Biochemist: Which surface of the target, an ATP-cone domain-containing protein, does this minibinder cover?

The target: MPKTVIKKDGRKEPFIKEKIVVSAVKSGASVEVARDIAEKIEEHPKDEIKTLWIRKQVSDELKLHNPDWLKRWYSYDKNVKRLHKYGY

The starting binder: MSEYEVLSISDEAGDLFYEGQREAAIRLVEEALRELAEEDPEEQAEELENARDYLSNLLEVLRSQ

Here is the predicted structure of the unmutated complex.
């Protein structure tokens, strides 16, 4: 179960599954689907996980549900960095 | 290529796309994928595959717009 997320600059922060839920909802997913995605990631056996790994898991799940959600995940407005400030 | 660079390229491509520079965003991601394709996957095979997959999905999105 992840406890720590390694950010792109190498800093470590706590794993908070609600960050994943928020970013998935902002990409278009329902709260129910977003929670399911976050729970799958929470079940990962490693204690430390990297930001890119999380982003890949979330984006893969969004693509499977609805490719339009993936569009918003990558570029939904000029504040694409703000989407990933809500999430990882 | 490092995780920092991969995530930064993704962010920059998104910025270019929203500024109306779709082709520049596509070229940026294509160049990154070419660089990744030449890398040796030895010790970091999983990280390299994750980077390739993430940017490939981004390129697919950019091209579908």
């Amino acid at each position: 179960m992840p406890k720590t997320v390694i950010k792109k600059d190498g800093r470590k922060e706590p794993f908070i599954k609600e960050k994943i839920v928020v970013s998935a909802v902002k990409s278009g997913a329902s709260v129910e689907v977003a929670r399911d995605i976050a729970e799958k990631i929470e079940e990962h056996p490693k204690d430390e996980i990297k930001t890119l790994w999380i982003r890949k898991q979330v984006s893969d799940e969004l693509k499977l549900h609805n490719p339009d959600w993936l569009k918003r995940w990558y570029s939904y407005d000029k504040n694409v960095k703000r989407l990933h400030k809500y999430g990882y | 290529m490092s995780e920092y660079e991969v995530l930064s390229i993704s962010d920059e491509a998104g910025d270019l796309f929203y500024e109306g520079q779709r082709e520049a965003a596509i070229r940026l991601v294509e160049e990154a994928l070419r660089e990744l394709a030449e890398e040796d996957p030895e010790e970091q095979a999983e990280e390299l595959e994750n980077a390739r997959d993430y940017l490939s999905n981004l390129l697919e999105v950019l091209r579908s717009q």

Structural biologist: Its first and third helices cover a lysine-rich face, running from the target's K8 loop across L52 and K56 to L70 and Y74. All structures and outcomes here are computed predictions, untested by experiment. Mutations are in the binder, and their contact partners are target residues. Each mutant is compared with the reference, the best design so far.

Biochemist: What does L7P+G14L+V61A do?

Structural biologist: L7 rests against K8, T51, L52 and R55, and V61 against L70, K71 and Y74; G14 has no steady partner. The mutant is predicted to be strongly deleterious. No reliable pose emerges, perhaps because proline distorts the first helix.

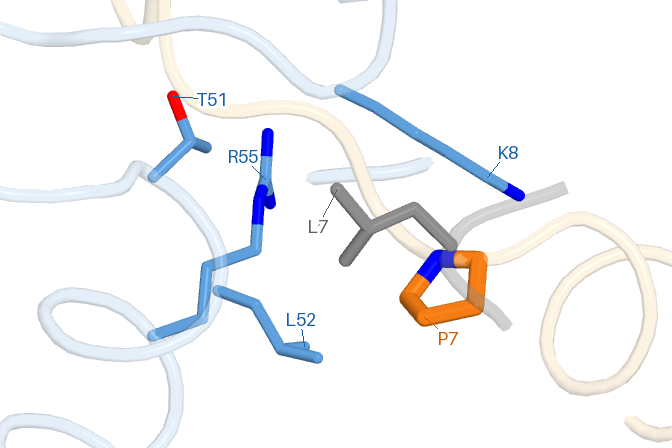
L7P near target K8, T51, L52 and R55, with the old side chain gray, the new orange and target residues blue. The close-ups each come from a single predicted structure, whose polar contacts are dashed; the discussion ignores those that don't recur across predictions.

Biochemist: And E3T+Y18L+N50R?

Structural biologist: E3 hydrogen-bonds to the backbone of T51 and L52, Y18 touches Y76, and N50 touches K56. This set is predicted to be strongly deleterious. The binder's placement is uncertain; arginine beside K56 might add repulsion.

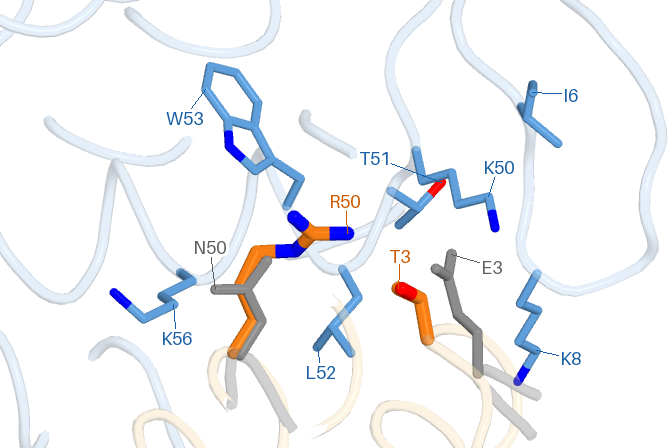
E3T and N50R overlaid on the earlier pose, near target T51, L52 and K56.

Biochemist: What about Y4Q+L58E?

Structural biologist: Y4 contacts K8, and L58 contacts Y74. The pair is predicted to be neutral, so the reference stands. Both replacements keep those partners, suggesting some tolerance, although contacts elsewhere disappear.

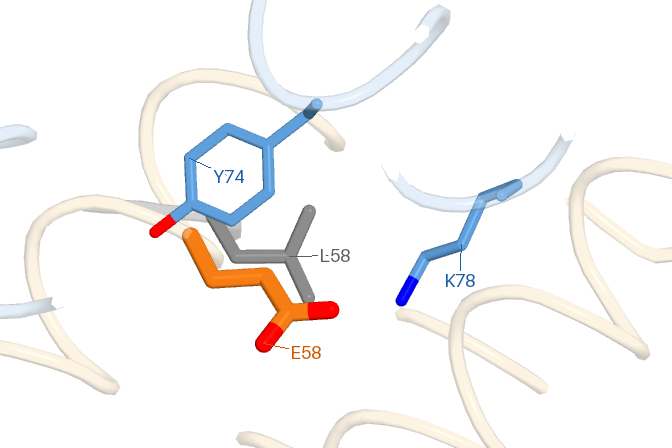
L58E beside target Y74 and K78.

Biochemist: How does L7E+D11E+G14I fare?

Structural biologist: L7 sits by T51 and L52, D11 salt-bridges K8, and G14 lacks a partner. The predicted effect is strongly deleterious. E7 takes over the K8 bridge and I14 reaches Y74, but losing leucine's nonpolar packing may outweigh both.

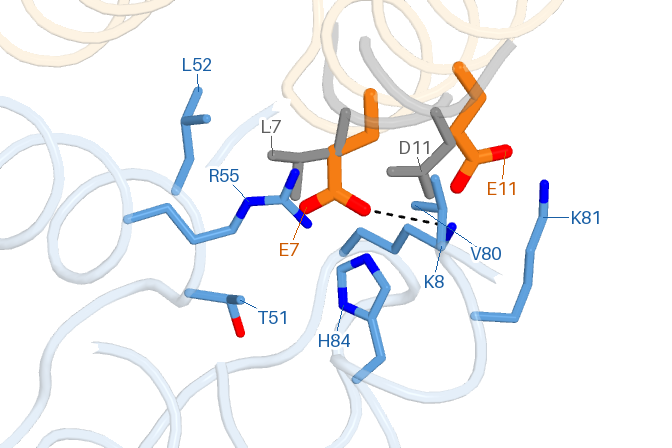
L7E and D11E near target K8, T51, L52 and R55.

Biochemist: And E3T+N50D?

Structural biologist: E3 bonds to the target backbone, while N50 leans on K56. These mutations are predicted to be deleterious. D50 still meets K56, but T3 only touches L52, probably being too short for those hydrogen bonds.

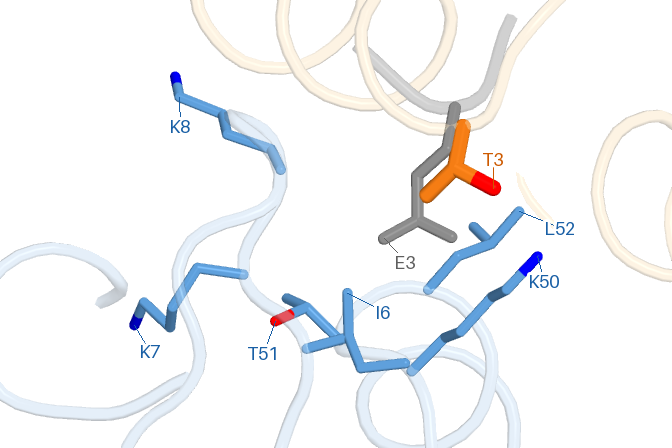
E3T near target K50, T51 and L52.

Biochemist: What happens with S8R+Y18M?

Structural biologist: S8 grazes K8, and Y18 lies against Y76. The combination is predicted to be strongly deleterious. Neither replacement holds a steady contact, so lost aromatic packing may contribute.

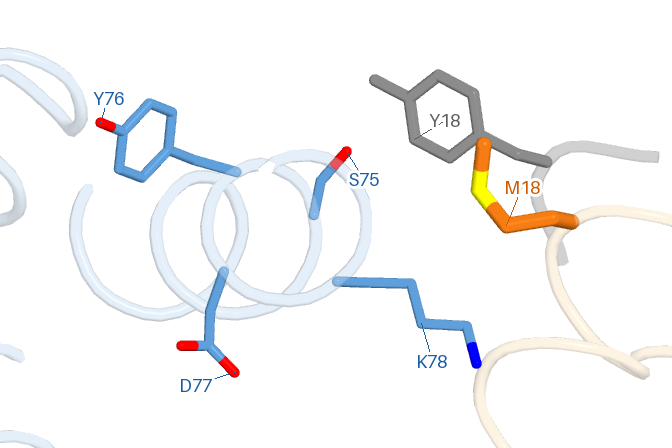
Y18M near target S75 and Y76.

Biochemist: And E3Q+G14M+E60Y?

Structural biologist: E3 bonds to T51 and L52, G14 has no partner, and E60 salt-bridges K63. This mutant is predicted to be beneficial and becomes the reference. Q3 adds hydrogen bonds to the backbone of I6 and K7, plausibly because an amide donates as well as accepts them. M14 reaches Y74, and Y60 covers K63, P67 and L70. Any of the three could be responsible.

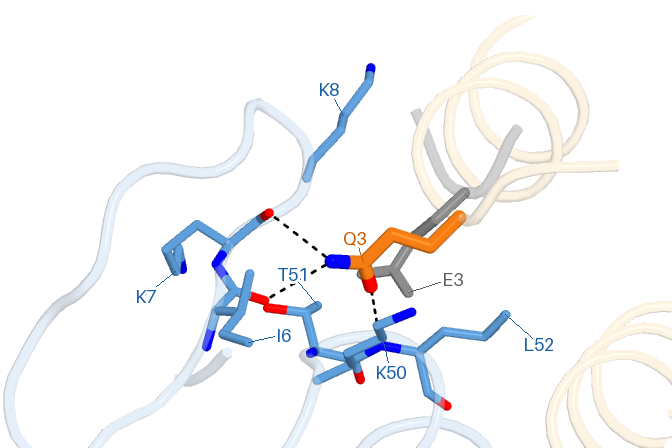
E3Q among target I6, K7, T51 and L52.

Biochemist: What does Q3E+A37G+E47Y do?

Structural biologist: Q3 links two stretches of target backbone, A37 has no steady contact, and E47 pairs with K50. The changes are predicted to be deleterious. E3 keeps only the backbone bond to L52, and Y47 trades the salt bridge for contact with L52. Either loss could matter, as could glycine loosening the second helix.

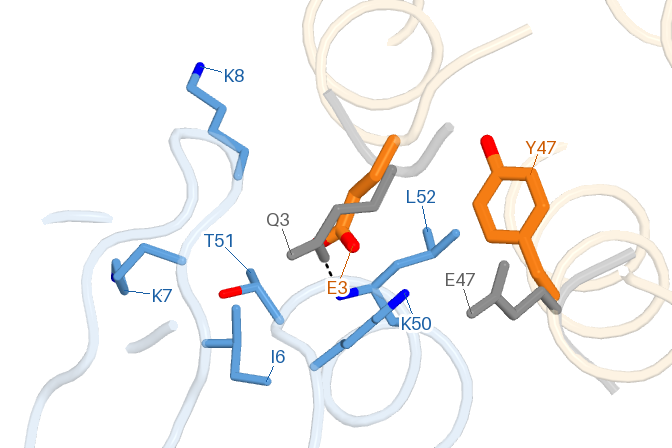
Q3E and E47Y near target K7, K50 and L52.

Biochemist: How about L7V+N50H+Y54K?

Structural biologist: Here L7 meets K8, T51 and R55; N50 meets L52, W53 and K56; and Y54 spans L52, R55, W73 and Y74. Replacing them is predicted to be strongly deleterious. The pose is unresolved, possibly because lysine removes a central ring and brings positive charge near R55.

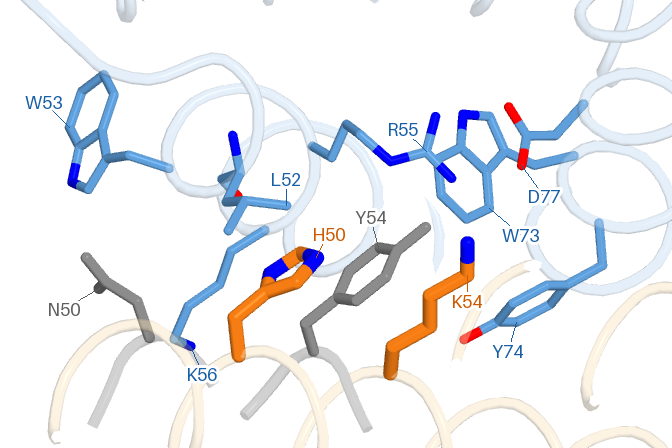
Y54K and N50H near target L52, R55, K56 and Y74.

Biochemist: And D11E+N50D?

Structural biologist: D11 pairs with K8, while N50 touches L52, W53 and K56. Predicted to be beneficial, both mutations enter the reference. E11 keeps the bridge, and D50 only brushes W53 and K56. Elsewhere, binder M14 gains S75, F17 gains K71, and Y54 hydrogen-bonds to R55. Extra negative charge may suit this basic face, but both mutations also appear in earlier deleterious mutants, so context seems important.

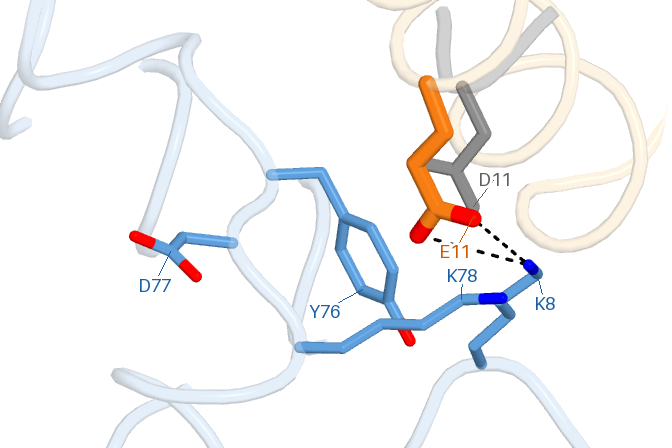
D11E near target K8, Y76, D77 and K78.

Biochemist: What about E46N+D53S+V61D?

Structural biologist: E46 and D53 salt-bridge K46 and K56 respectively, and V61 nestles against L70, K71 and Y74. The trio is predicted to be strongly deleterious. There is no dependable pose; removing bridges while charging a nonpolar contact is a plausible cause.

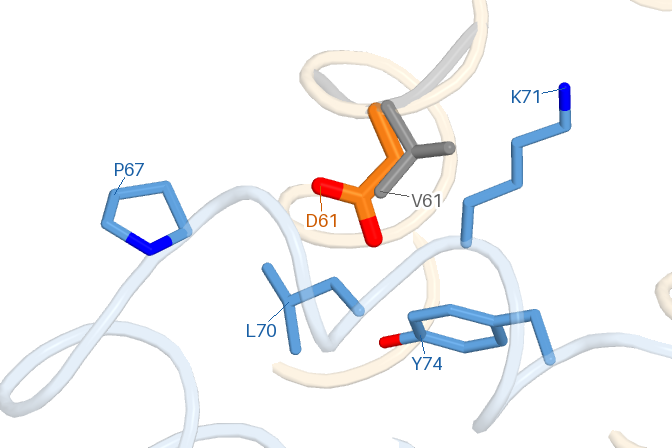
V61D overlaid on the earlier pose, near target L70, K71 and Y74.

Biochemist: And Y18F+L58G?

Structural biologist: Y18 now touches K71 and hydrogen-bonds to S75, while L58 lies against Y74. The prediction is strongly deleterious. The binder cannot be placed reliably. Phenylalanine lacks the hydroxyl, and glycine probably costs both packing and helix stability.

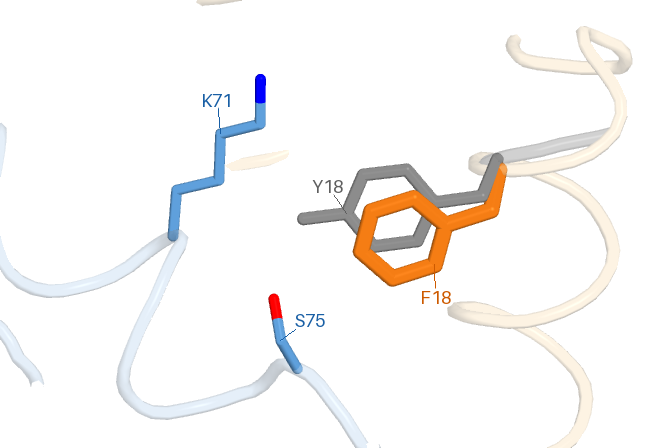
Y18F overlaid on the earlier pose, beside target K71 and S75.

Biochemist: How does Y54F+L58G compare?

Structural biologist: Both original residues contact Y74, and Y54 also hydrogen-bonds to R55. This pair, too, is predicted to be strongly deleterious, leaving the pose unsettled. The shared L58G is a suspect, so neither mutant shows that a tyrosine hydroxyl is essential.

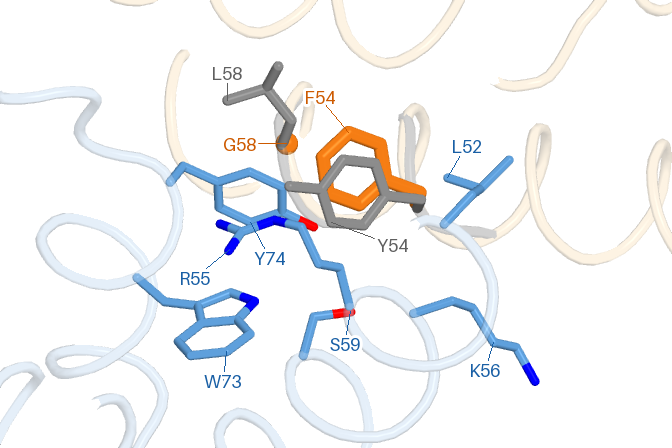
Y54F and L58G overlaid on the earlier pose, near target R55 and Y74.

Biochemist: What happens with E47W+Y54W?

Structural biologist: E47 pairs with K50, and Y54 fits among L52, R55, K56 and Y74. The tryptophans are predicted to be deleterious together. W47 touches K50 and L52, and W54 additionally reaches S59 and W73. That packing apparently fails to repay the lost K50 salt bridge and R55 hydrogen bond.

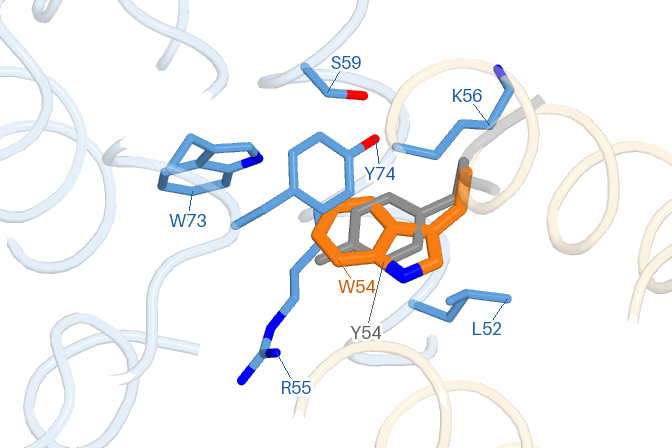
Y54W among target R55, S59, W73 and Y74.

Biochemist: And E46A+D50E+L58Y?

Structural biologist: E46 bridges to K46, D50 skims W53 and K56, and L58 meets Y74. The mutant is predicted to be strongly deleterious. E50 settles against W53 and K56, and Y58 keeps Y74, but A46 loses the bridge, and binder F17 and Q65 lose interactions with K71. The bulkier ring may shift that end of the interface.

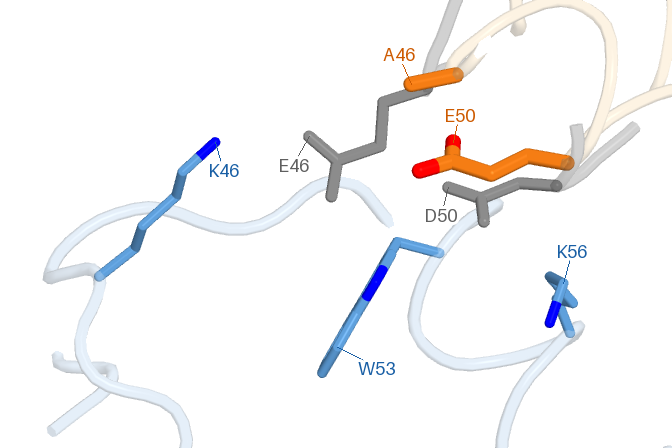
D50E and E46A near target K46, W53 and K56.

Biochemist: What does L7Q+N57I do?

Structural biologist: L7 contacts K8, T51 and L52, while N57 hydrogen-bonds to S59, D60 and K63. Changing both is predicted to be strongly deleterious. No trustworthy pose results, perhaps because a nonpolar contact turns polar while isoleucine cannot replace the amide's hydrogen bonds.

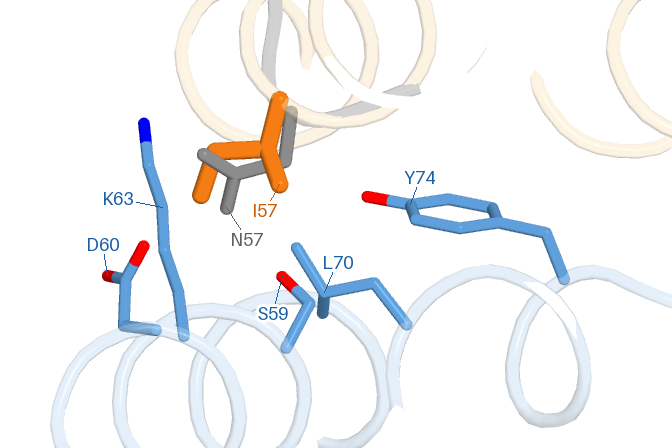
N57I overlaid on the earlier pose, near target S59, D60 and K63.

Biochemist: Which design comes out best?

Structural biologist: The one carrying E3Q+D11E+G14M+N50D+E60Y, predicted to be far better than the start, with a confidently modelled interface: MSQYEVLSISEEAMDLFYEGQREAAIRLVEEALRELAEEDPEEQAEELEDARDYLSNLLYVLRSQ

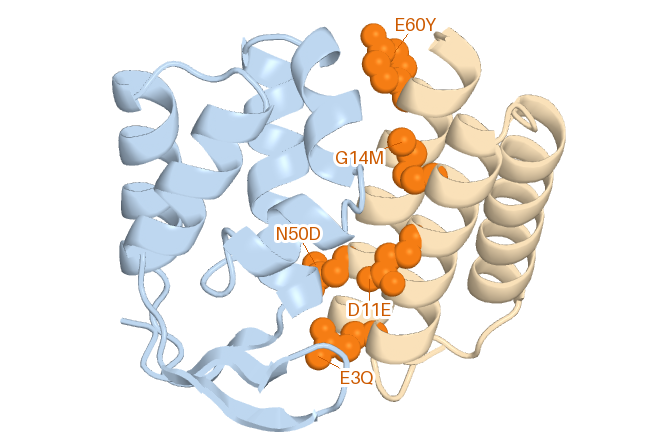
The whole final complex, target pale blue and binder pale orange, with side chains differing from the start as orange spheres.

Biochemist: So what does this target want from a binder?

Structural biologist: The predictions favor nonpolar packing from binder L7 near target L52, Y54 between target L52 and Y74, and M14, L58, Y60 and V61 around target L70 and Y74. They also favor hydrogen-bonding side chains at binder Q3, Y18 and N57, and acids at binder 11, 46, 47 and 53 facing lysines.

They disfavor proline or polar residues at binder 7, lysine or tryptophan at 54, glycine at 58, aspartate at 61, and giving up the salt bridges at 46 and 47. Because the mutations come in groups, each single-position preference remains an inference.